# A nanobody against a bacterial thioredoxin family protein

The target is a bacterial protein of the thioredoxin family, possibly one domain of a longer chain.

Target sequence: MVENEGNSKARESIKSVKVLGLGCSRCKQLENVTRRAIEQLGLDVDFEHVSDPAKISSYGVMSMPALVIDGKVVSYGKVLKTEEVVELLKNLNQ

Starting nanobody: QVQLQESGGGLVQAGGSLRLSCTYSGQDVKILGLGWFRQAPGKERETVATIELDDGVTQYADAVKGRFTISRDNAKDTVYLEMNSLKPEDTAVYYCASESITSGGRPYVNWGQGTQVTVSS

Predicted starting complex, target first:
Amino acid sequence: MVENEGNSKARESIKSVKVLGLGCSRCKQLENVTRRAIEQLGLDVDFEHVSDPAKISSYGVMSMPALVIDGKVVSYGKVLKTEEVVELLKNLNQ
Amino acid sequence: QVQLQESGGGLVQAGGSLRLSCTYSGQDVKILGLGWFRQAPGKERETVATIELDDGVTQYADAVKGRFTISRDNAKDTVYLEMNSLKPEDTAVYYCASESITSGGRPYVNWGQGTQVTVSS
């Protein structure tokens, strides 16, 4: 759960967001949703859609598309709605 | 823990076909997905094809699209990789893998022991 308290460590902001997927339509949909969530929250993050099979394999992920925030896989095998990604990003700012 | 057993590898000429099989079993785990990966000598292991168990959605690496098909037989607890139009660059050890979750745990990937596929020109 992301707290809205003024904790200085909580604002060590998310630096990296990645969508893992082999390039399917669901993968592109998650990418679009994730970019919108980043924009809504005003986050300055490095965003990448990772489609290289070797790189995807290195994350230990099989259920695609997957969402990775600061190296942590936070969603597997589904396309989230923008609001759901917003909630995930808020919760991980702790 | 999920147990995985691959079979069906071997030597085949370019243009030929092979079907790999992988039987899976596990107690007290939920299997989320199954997949095939491969590792050629001197290269990193890479995703070849995956299948989600809930909805049957499949995904393929670009290098194998149109040539390989992943499928599952629920009655036999078996996942297959049907490989057609094989090329020498498909030569690798092929691994079956499962993505699973135990009660209260995080998803994790289990690996089979691998089966060699060699495609001669």

The site centers on a methionine-rich target loop, Gly60 to Pro65. Around it lie the Cys24–Cys27 motif, a helix carrying Pro53, Ala54 and Ser57, and a strand carrying Tyr76. The nanobody meets this surface with both its framework and its complementarity-determining regions (CDRs). Numbering is sequential along each chain and follows no antibody scheme.

Nothing here is measured: all structures and binding effects are computed predictions. Each mutant carries one swap and is compared with the template, the best design so far, which is initially the starting nanobody.

## Around the target's methionine loop

Mutant T50F has diminished predicted binding to the target. In the template, Thr50 of CDR2 rests against the target's Met62 and Met64. Aromatic rings often pair well with methionine, but the mutant cannot be placed on the target with confidence, which suggests that this spot lacks room for a ring.

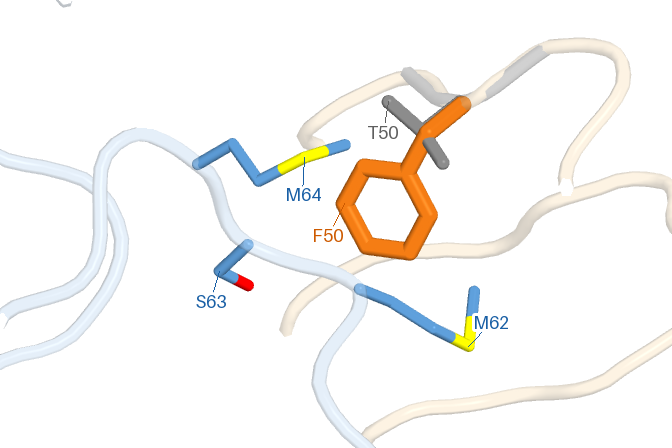
T50F laid onto the template's pose, with the old side chain in gray, the new one in orange and the target's Met62, Ser63 and Met64 in blue. Each close-up shows one of several predicted models, with close polar atoms joined by dashes; the text goes by what most predictions agree on, which may be fewer bonds.

The S98A mutant should bind the target less avidly than the template. Ser98, in CDR3, only grazes the target's Met62, yet removing its hydroxyl leaves no reliable model of the complex. So faint a contact does not explain the loss.

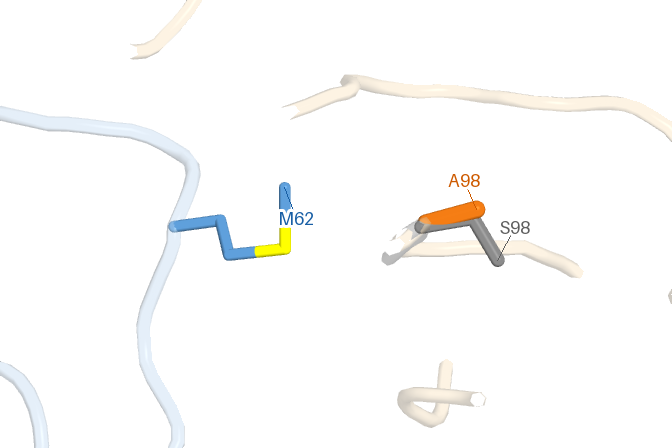
S98A laid onto the template's pose, near the target's Met62.

Predicted affinity for the target after S98R is reduced. The same serine becomes long and positively charged, and again no trustworthy arrangement emerges. Arginine may be hard to accommodate here, but bulk cannot be the whole story at a position where alanine also loses.

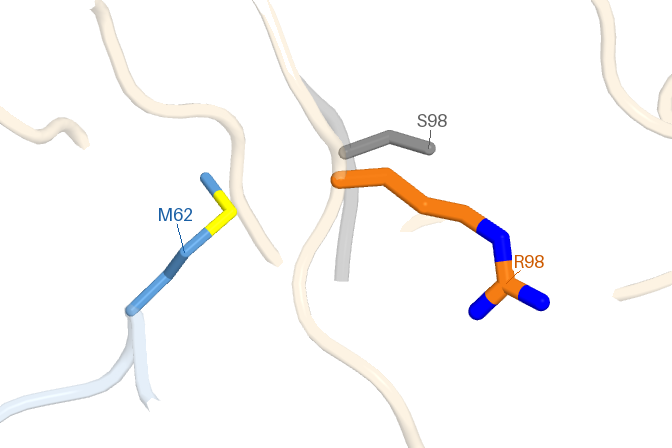
S98R placed on the template's pose, beside the target's Met62.

Given E99L, the variant is expected to fall short of the template in binding the target. Glu99 of CDR3 lies against the target's Met62 and hydrogen-bonds to both the backbone and the side chain of its Ser63. Leucine's side chain cannot make such bonds, a likely reason why the mutant's binding mode is uncertain.

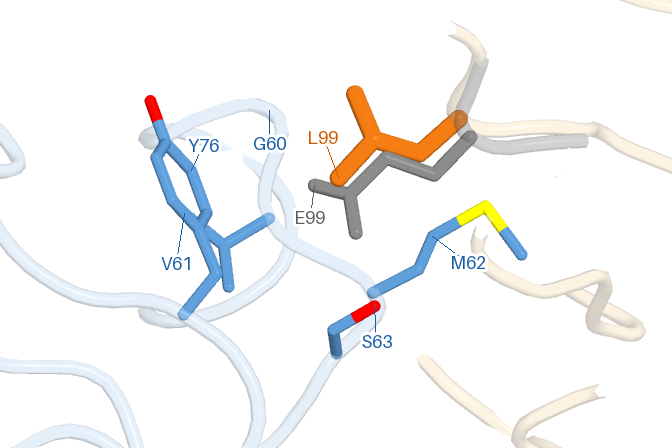
E99L laid onto the template's pose, with the target's Gly60 to Ser63 and Tyr76.

S98N yields a binder that, compared to the template, is predicted to grip the target about as firmly. Asparagine brushes the target's Met62 much as serine does, so this small polar side chain seems an adequate substitute. With nothing gained, the template keeps Ser98.

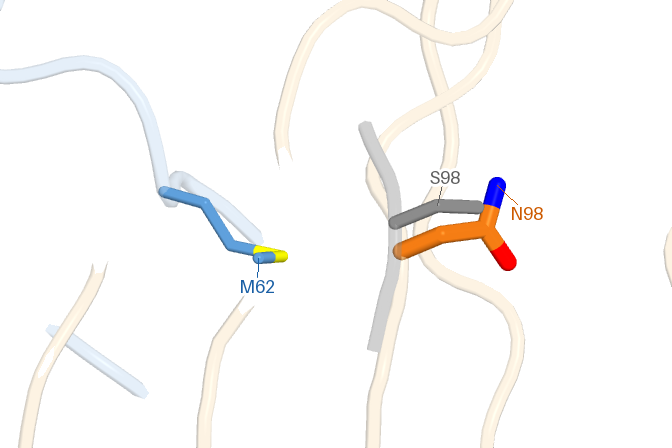
S98N near the target's Met62.

The computed binding outcome for G33R, with the template as the point of comparison, is a loss. Gly33 of CDR1 sits at the fringe of the target's Met62, and the arginine mutant has no dependable bound structure. Glycine takes up minimal space and permits unusual backbone angles, and either property could matter here.

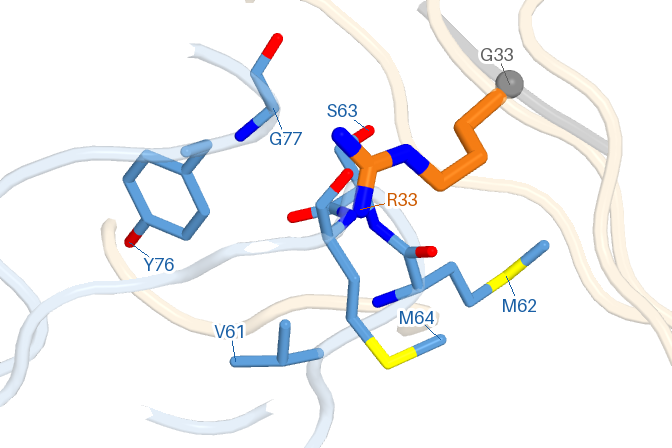
G33R laid onto the template's pose, with the target's Val61 to Met64, Tyr76 and Gly77.

## CDR2 and the target's cysteine motif

Mutant Q59F shows diminished target binding in the prediction. The binder's Gln59 lies against the target's Cys24 and Met64 and hydrogen-bonds to the Met64 backbone. Phenylalanine offers nonpolar surface, but it is bulkier and lacks the amide. No convincing complex results, perhaps because that backbone group needs a polar partner.

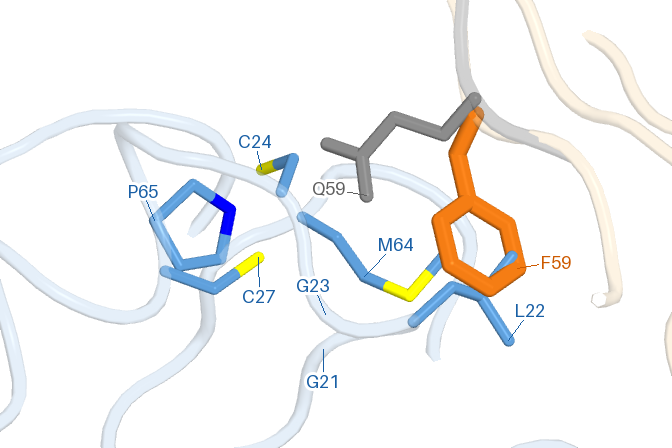
Q59F placed on the template's pose, among target residues including Leu22, Cys24, Cys27 and Met64.

The V57Y mutant should bind the target more avidly than the template. The binder's Val57 touches only the target's Arg26. Tyrosine keeps that contact, extends onto Cys24, and hydrogen-bonds to Ser25 and the Arg26 backbone. Its longer reach appears to outweigh a cost elsewhere, where the binder's Thr50 stops packing against Met62. This mutant becomes the template.

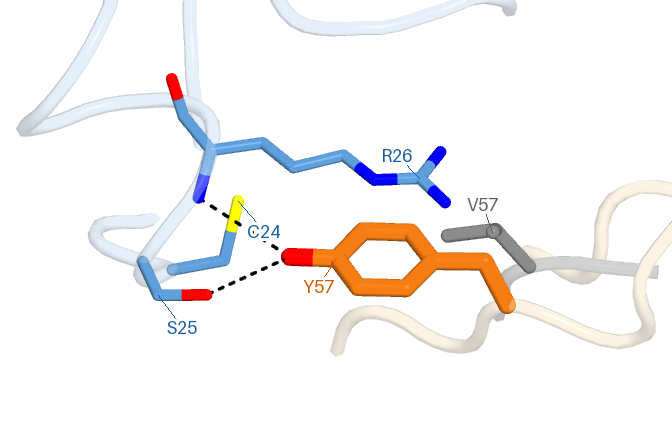
V57Y with the target's Cys24, Ser25 and Arg26.

Predicted affinity after Y57F is essentially unchanged. Phenylalanine still covers the target's Cys24 and Arg26, but the hydrogen bonds to Ser25 and the Arg26 backbone disappear. Since this swap removes only the hydroxyl, the ring probably supplies most of the advantage over valine. A hydrogen bond in a model need not add much, because water can satisfy the same groups in the unbound proteins. The template keeps Tyr57.

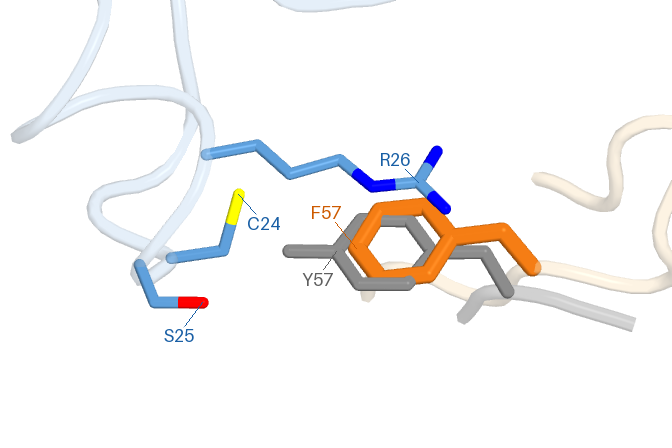
Y57F with the target's Cys24, Ser25 and Arg26.

## CDR1 and CDR3 beside the target's Met62

Given G33R, now on the Tyr57 template, the variant is expected to fall far short in binding the target. As before, a glycine that just skims the target's Met62 gives way to arginine, and the model of the complex becomes unreliable. Losing on both templates points to a local problem that better contacts in CDR2 do not offset.

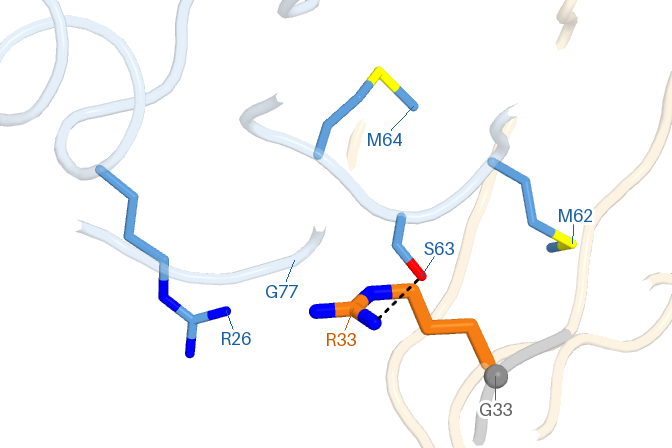
G33R with the target's Arg26, Met62, Ser63, Met64 and Gly77.

G35Y yields a binder predicted to grip the target far less firmly than the template. Gly35 is another CDR1 glycine in marginal contact with the target's Met62, and with tyrosine there the binder finds no well-defined position. The glycine may be useful for the room it leaves, which a large ring would take from the methionine.

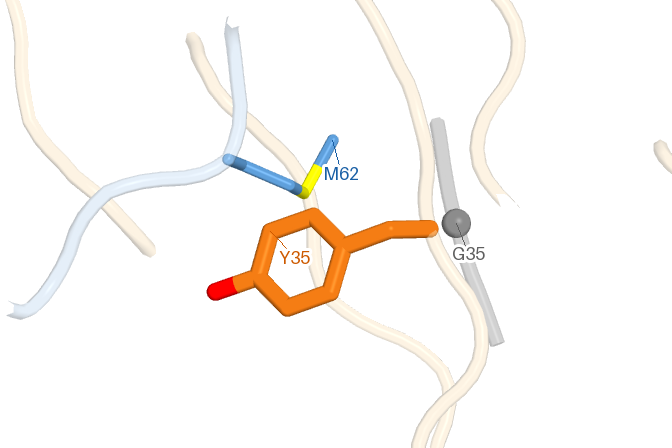
G35Y laid onto the template's pose, next to the target's Met62.

The computed binding outcome for L34F, set against the template, is a wash. Leucine and phenylalanine alike make only glancing contact with the target's Met62, although the binder's Glu99 loses its packing against Ser63. Neighbors along a strand tend to point in opposite directions, so this side chain may face away from the target, between two more sensitive glycines. Leu34 stays.

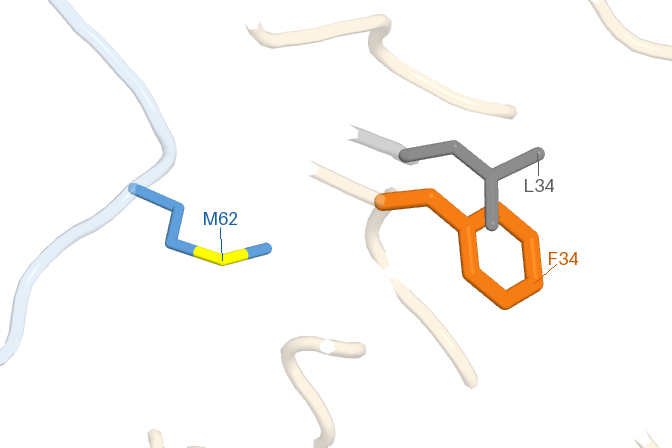
L34F near the target's Met62.

Mutant S98V roughly preserves predicted target binding. Valine, like serine, hardly reaches the target's Met62, and the binder's Glu99 again stops packing against Ser63. Position 98 thus accepts valine and asparagine, while alanine and arginine lose on the earlier template. Neither polarity nor size alone accounts for that pattern, and the contacts leave it unexplained. Ser98 stays.

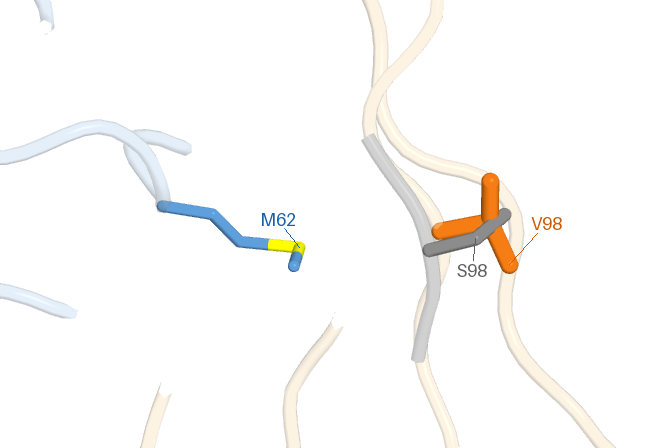
S98V near the target's Met62.

## Toward the target's Ser63 and Tyr76

The E52L mutant should bind the target more avidly than the template. In the starting design, Glu52 of CDR2 packs against the target's Ser63 and hydrogen-bonds to the Met64 backbone, but in the current template it only grazes those residues. Leucine settles against Ser63 and Gly77. Elsewhere, the binder's Thr50 regains Met62, and its framework Arg45 forms hydrogen bonds to the backbone and side chain of the target's Ser57.

A carboxylate is costly to pull out of water without good partners, so replacing it with a nonpolar group plausibly lets the whole binder seat better. Leu52 joins Tyr57 in the template.

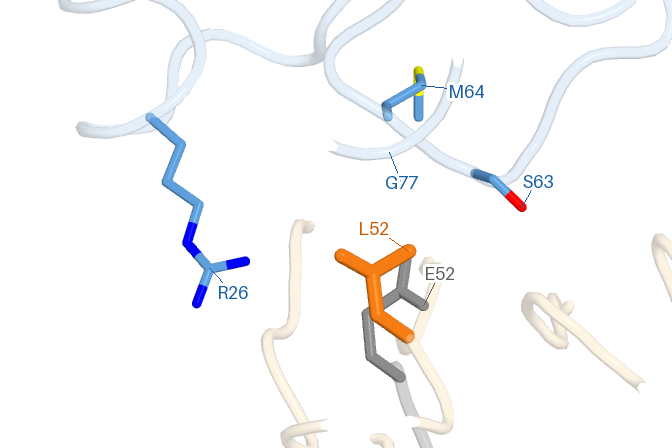
E52L with the target's Arg26, Ser63, Met64 and Gly77.

Predicted affinity for the target after P107V is improved. Proline and valine at this CDR3 position both rest on the target's Tyr76, and the new contact appears elsewhere, between the binder's Glu99 and the target's Val61. Valine retains a compact nonpolar surface for the aromatic ring while releasing proline's hold on the backbone, which may let CDR3 fit more closely. Val107 is carried into the template.

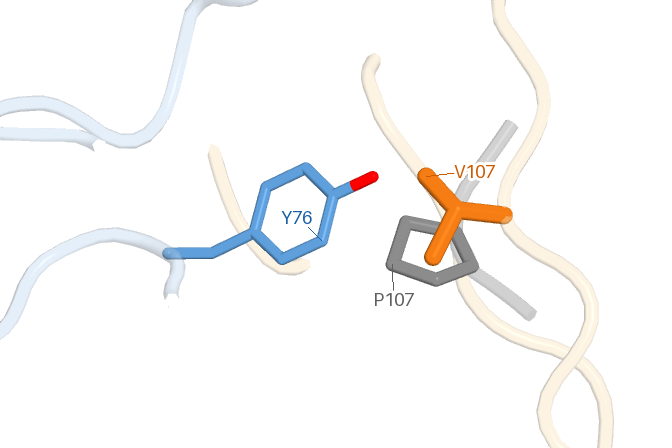
P107V against the target's Tyr76.

Given E99L on this updated template, the variant is expected to bind the target much more weakly. Glu99 now lies against the target's Val61, Met62 and Tyr76, and hydrogen-bonds to the Ser63 side chain and the backbones of Met62 and Ser63. With leucine, the complex again cannot be modeled with confidence. Compare position 52, where the same substitution is a predicted gain: the difference seems to be that this carboxylate has good partners.

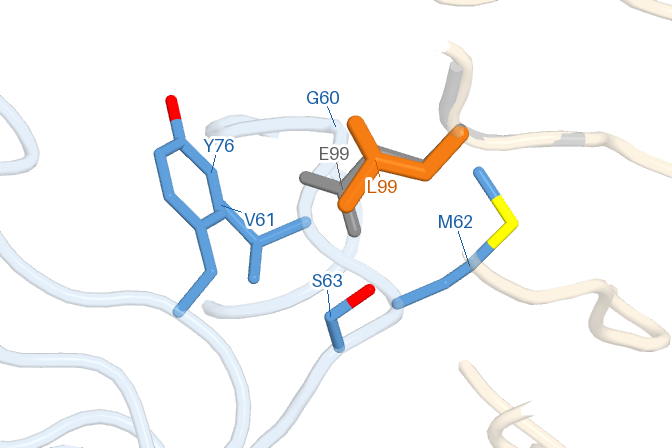
E99L laid onto the template's pose, with the target's Gly60 to Ser63 and Tyr76.

R106I yields a binder predicted to grip the target about as firmly as the template. Neither arginine nor isoleucine at this CDR3 position makes lasting contact with the target, which is probably why removing the charge matters so little. Arg106 is kept.

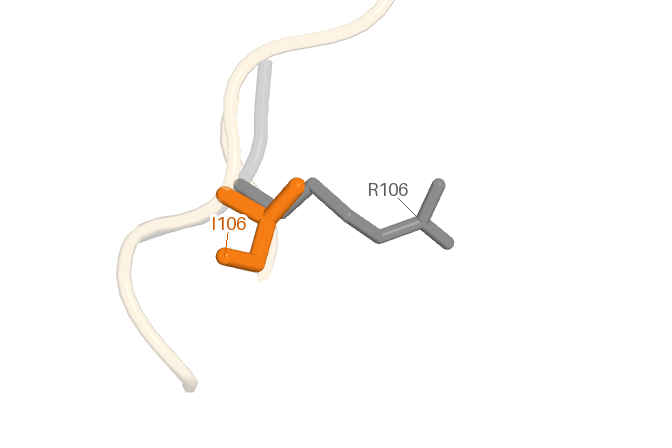
R106I, with no target residue close enough to be drawn.

## CDR1 and CDR2 along the methionine loop

The computed binding outcome for L34D, relative to the template, is a wash. Aspartate skims the target's Met62 as leucine does, while the binder's Glu99 loses its contact with Val61. Tolerance of both a ring and a charge suggests that this side chain contributes little to the interface, though it says nothing certain about the nanobody's own stability. Leu34 remains.

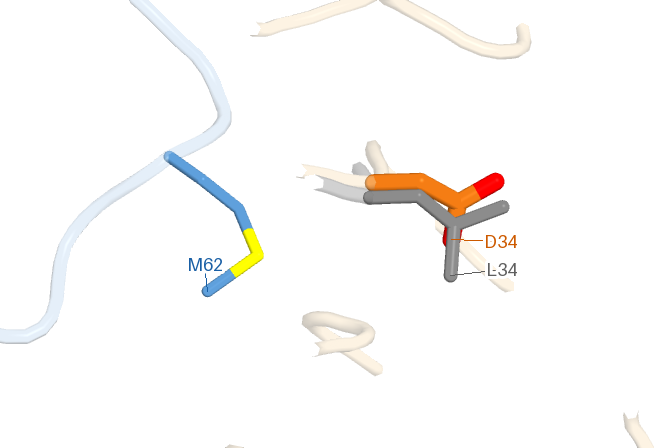
L34D near the target's Met62.

Mutant L52Y has greatly diminished predicted binding. Tyrosine touches the target's Ser63 and Gly77 just as leucine does, so the visible damage lies elsewhere. The binder's Gly33 loses a hydrogen bond that its backbone makes to Ser63 in the template, and Arg45 loses its bonds to the target's Ser57. The larger ring may prop the binder away from its best seating, so Leu52 stays.

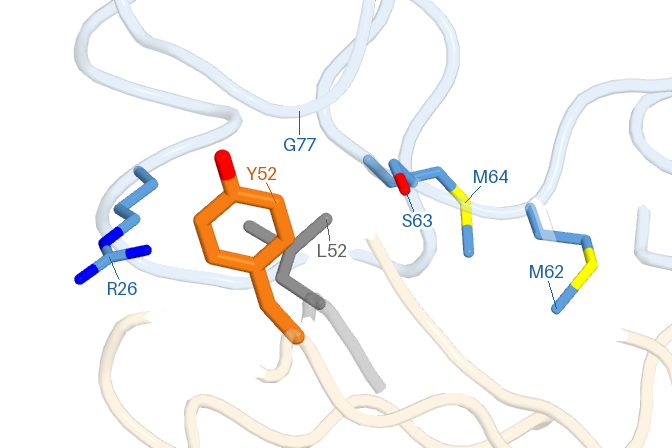
L52Y with the target's Arg26, Met62, Ser63, Met64 and Gly77.

## The interface as a whole

The best design overall combines V57Y, E52L and P107V. It is predicted to bind far better than the starting nanobody, and its interface is modeled with confidence.

Final nanobody: QVQLQESGGGLVQAGGSLRLSCTYSGQDVKILGLGWFRQAPGKERETVATILLDDGYTQYADAVKGRFTISRDNAKDTVYLEMNSLKPEDTAVYYCASESITSGGRVYVNWGQGTQVTVSS

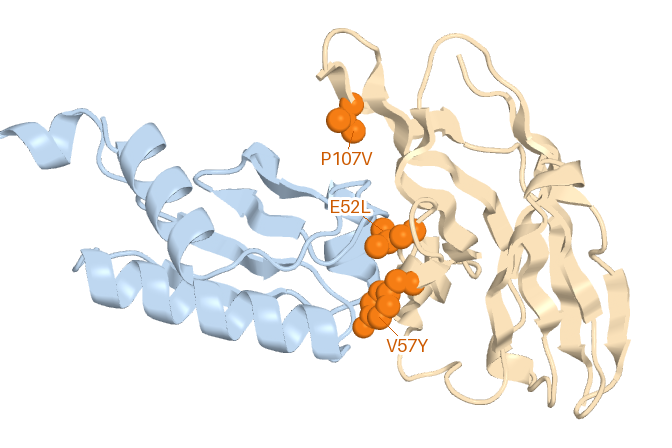
The whole final complex, with the target in pale blue, the binder in pale orange and the side chains that differ from the start as orange spheres.

The predictions favor a binder that cradles the target's Met62 without crowding it. Phe37, Thr50, Ala97 and Val109 line that space, and Gly33 and Gly35 beside it are best left small. The target's exposed backbone appears to want polar partners: Glu99 for Met62 and Ser63, and Gln59 for Leu22 and Met64.

Around this center, the models favor an aromatic ring at binder position 57, with or without a hydroxyl, over the target's Cys24 and Arg26. They prefer a medium-sized nonpolar side chain, leucine, at 52 against Ser63 and Gly77, and valine over proline at 107 against Tyr76. The final model also shows a salt bridge from the binder's Asp55 to Arg26, and framework residues 44 to 47 and Ala61 holding the target's Pro53–Ser57 helix, although no swap tests these contacts.

Binder positions 34 and 106 appear permissive but offer no predicted gain, and 98 accepts only some replacements. The swaps to avoid, by these predictions, are those that put bulk at 33, 35 or 50, put tyrosine at 52, or trade the hydrogen-bonding side chains at 59 and 99 for nonpolar ones.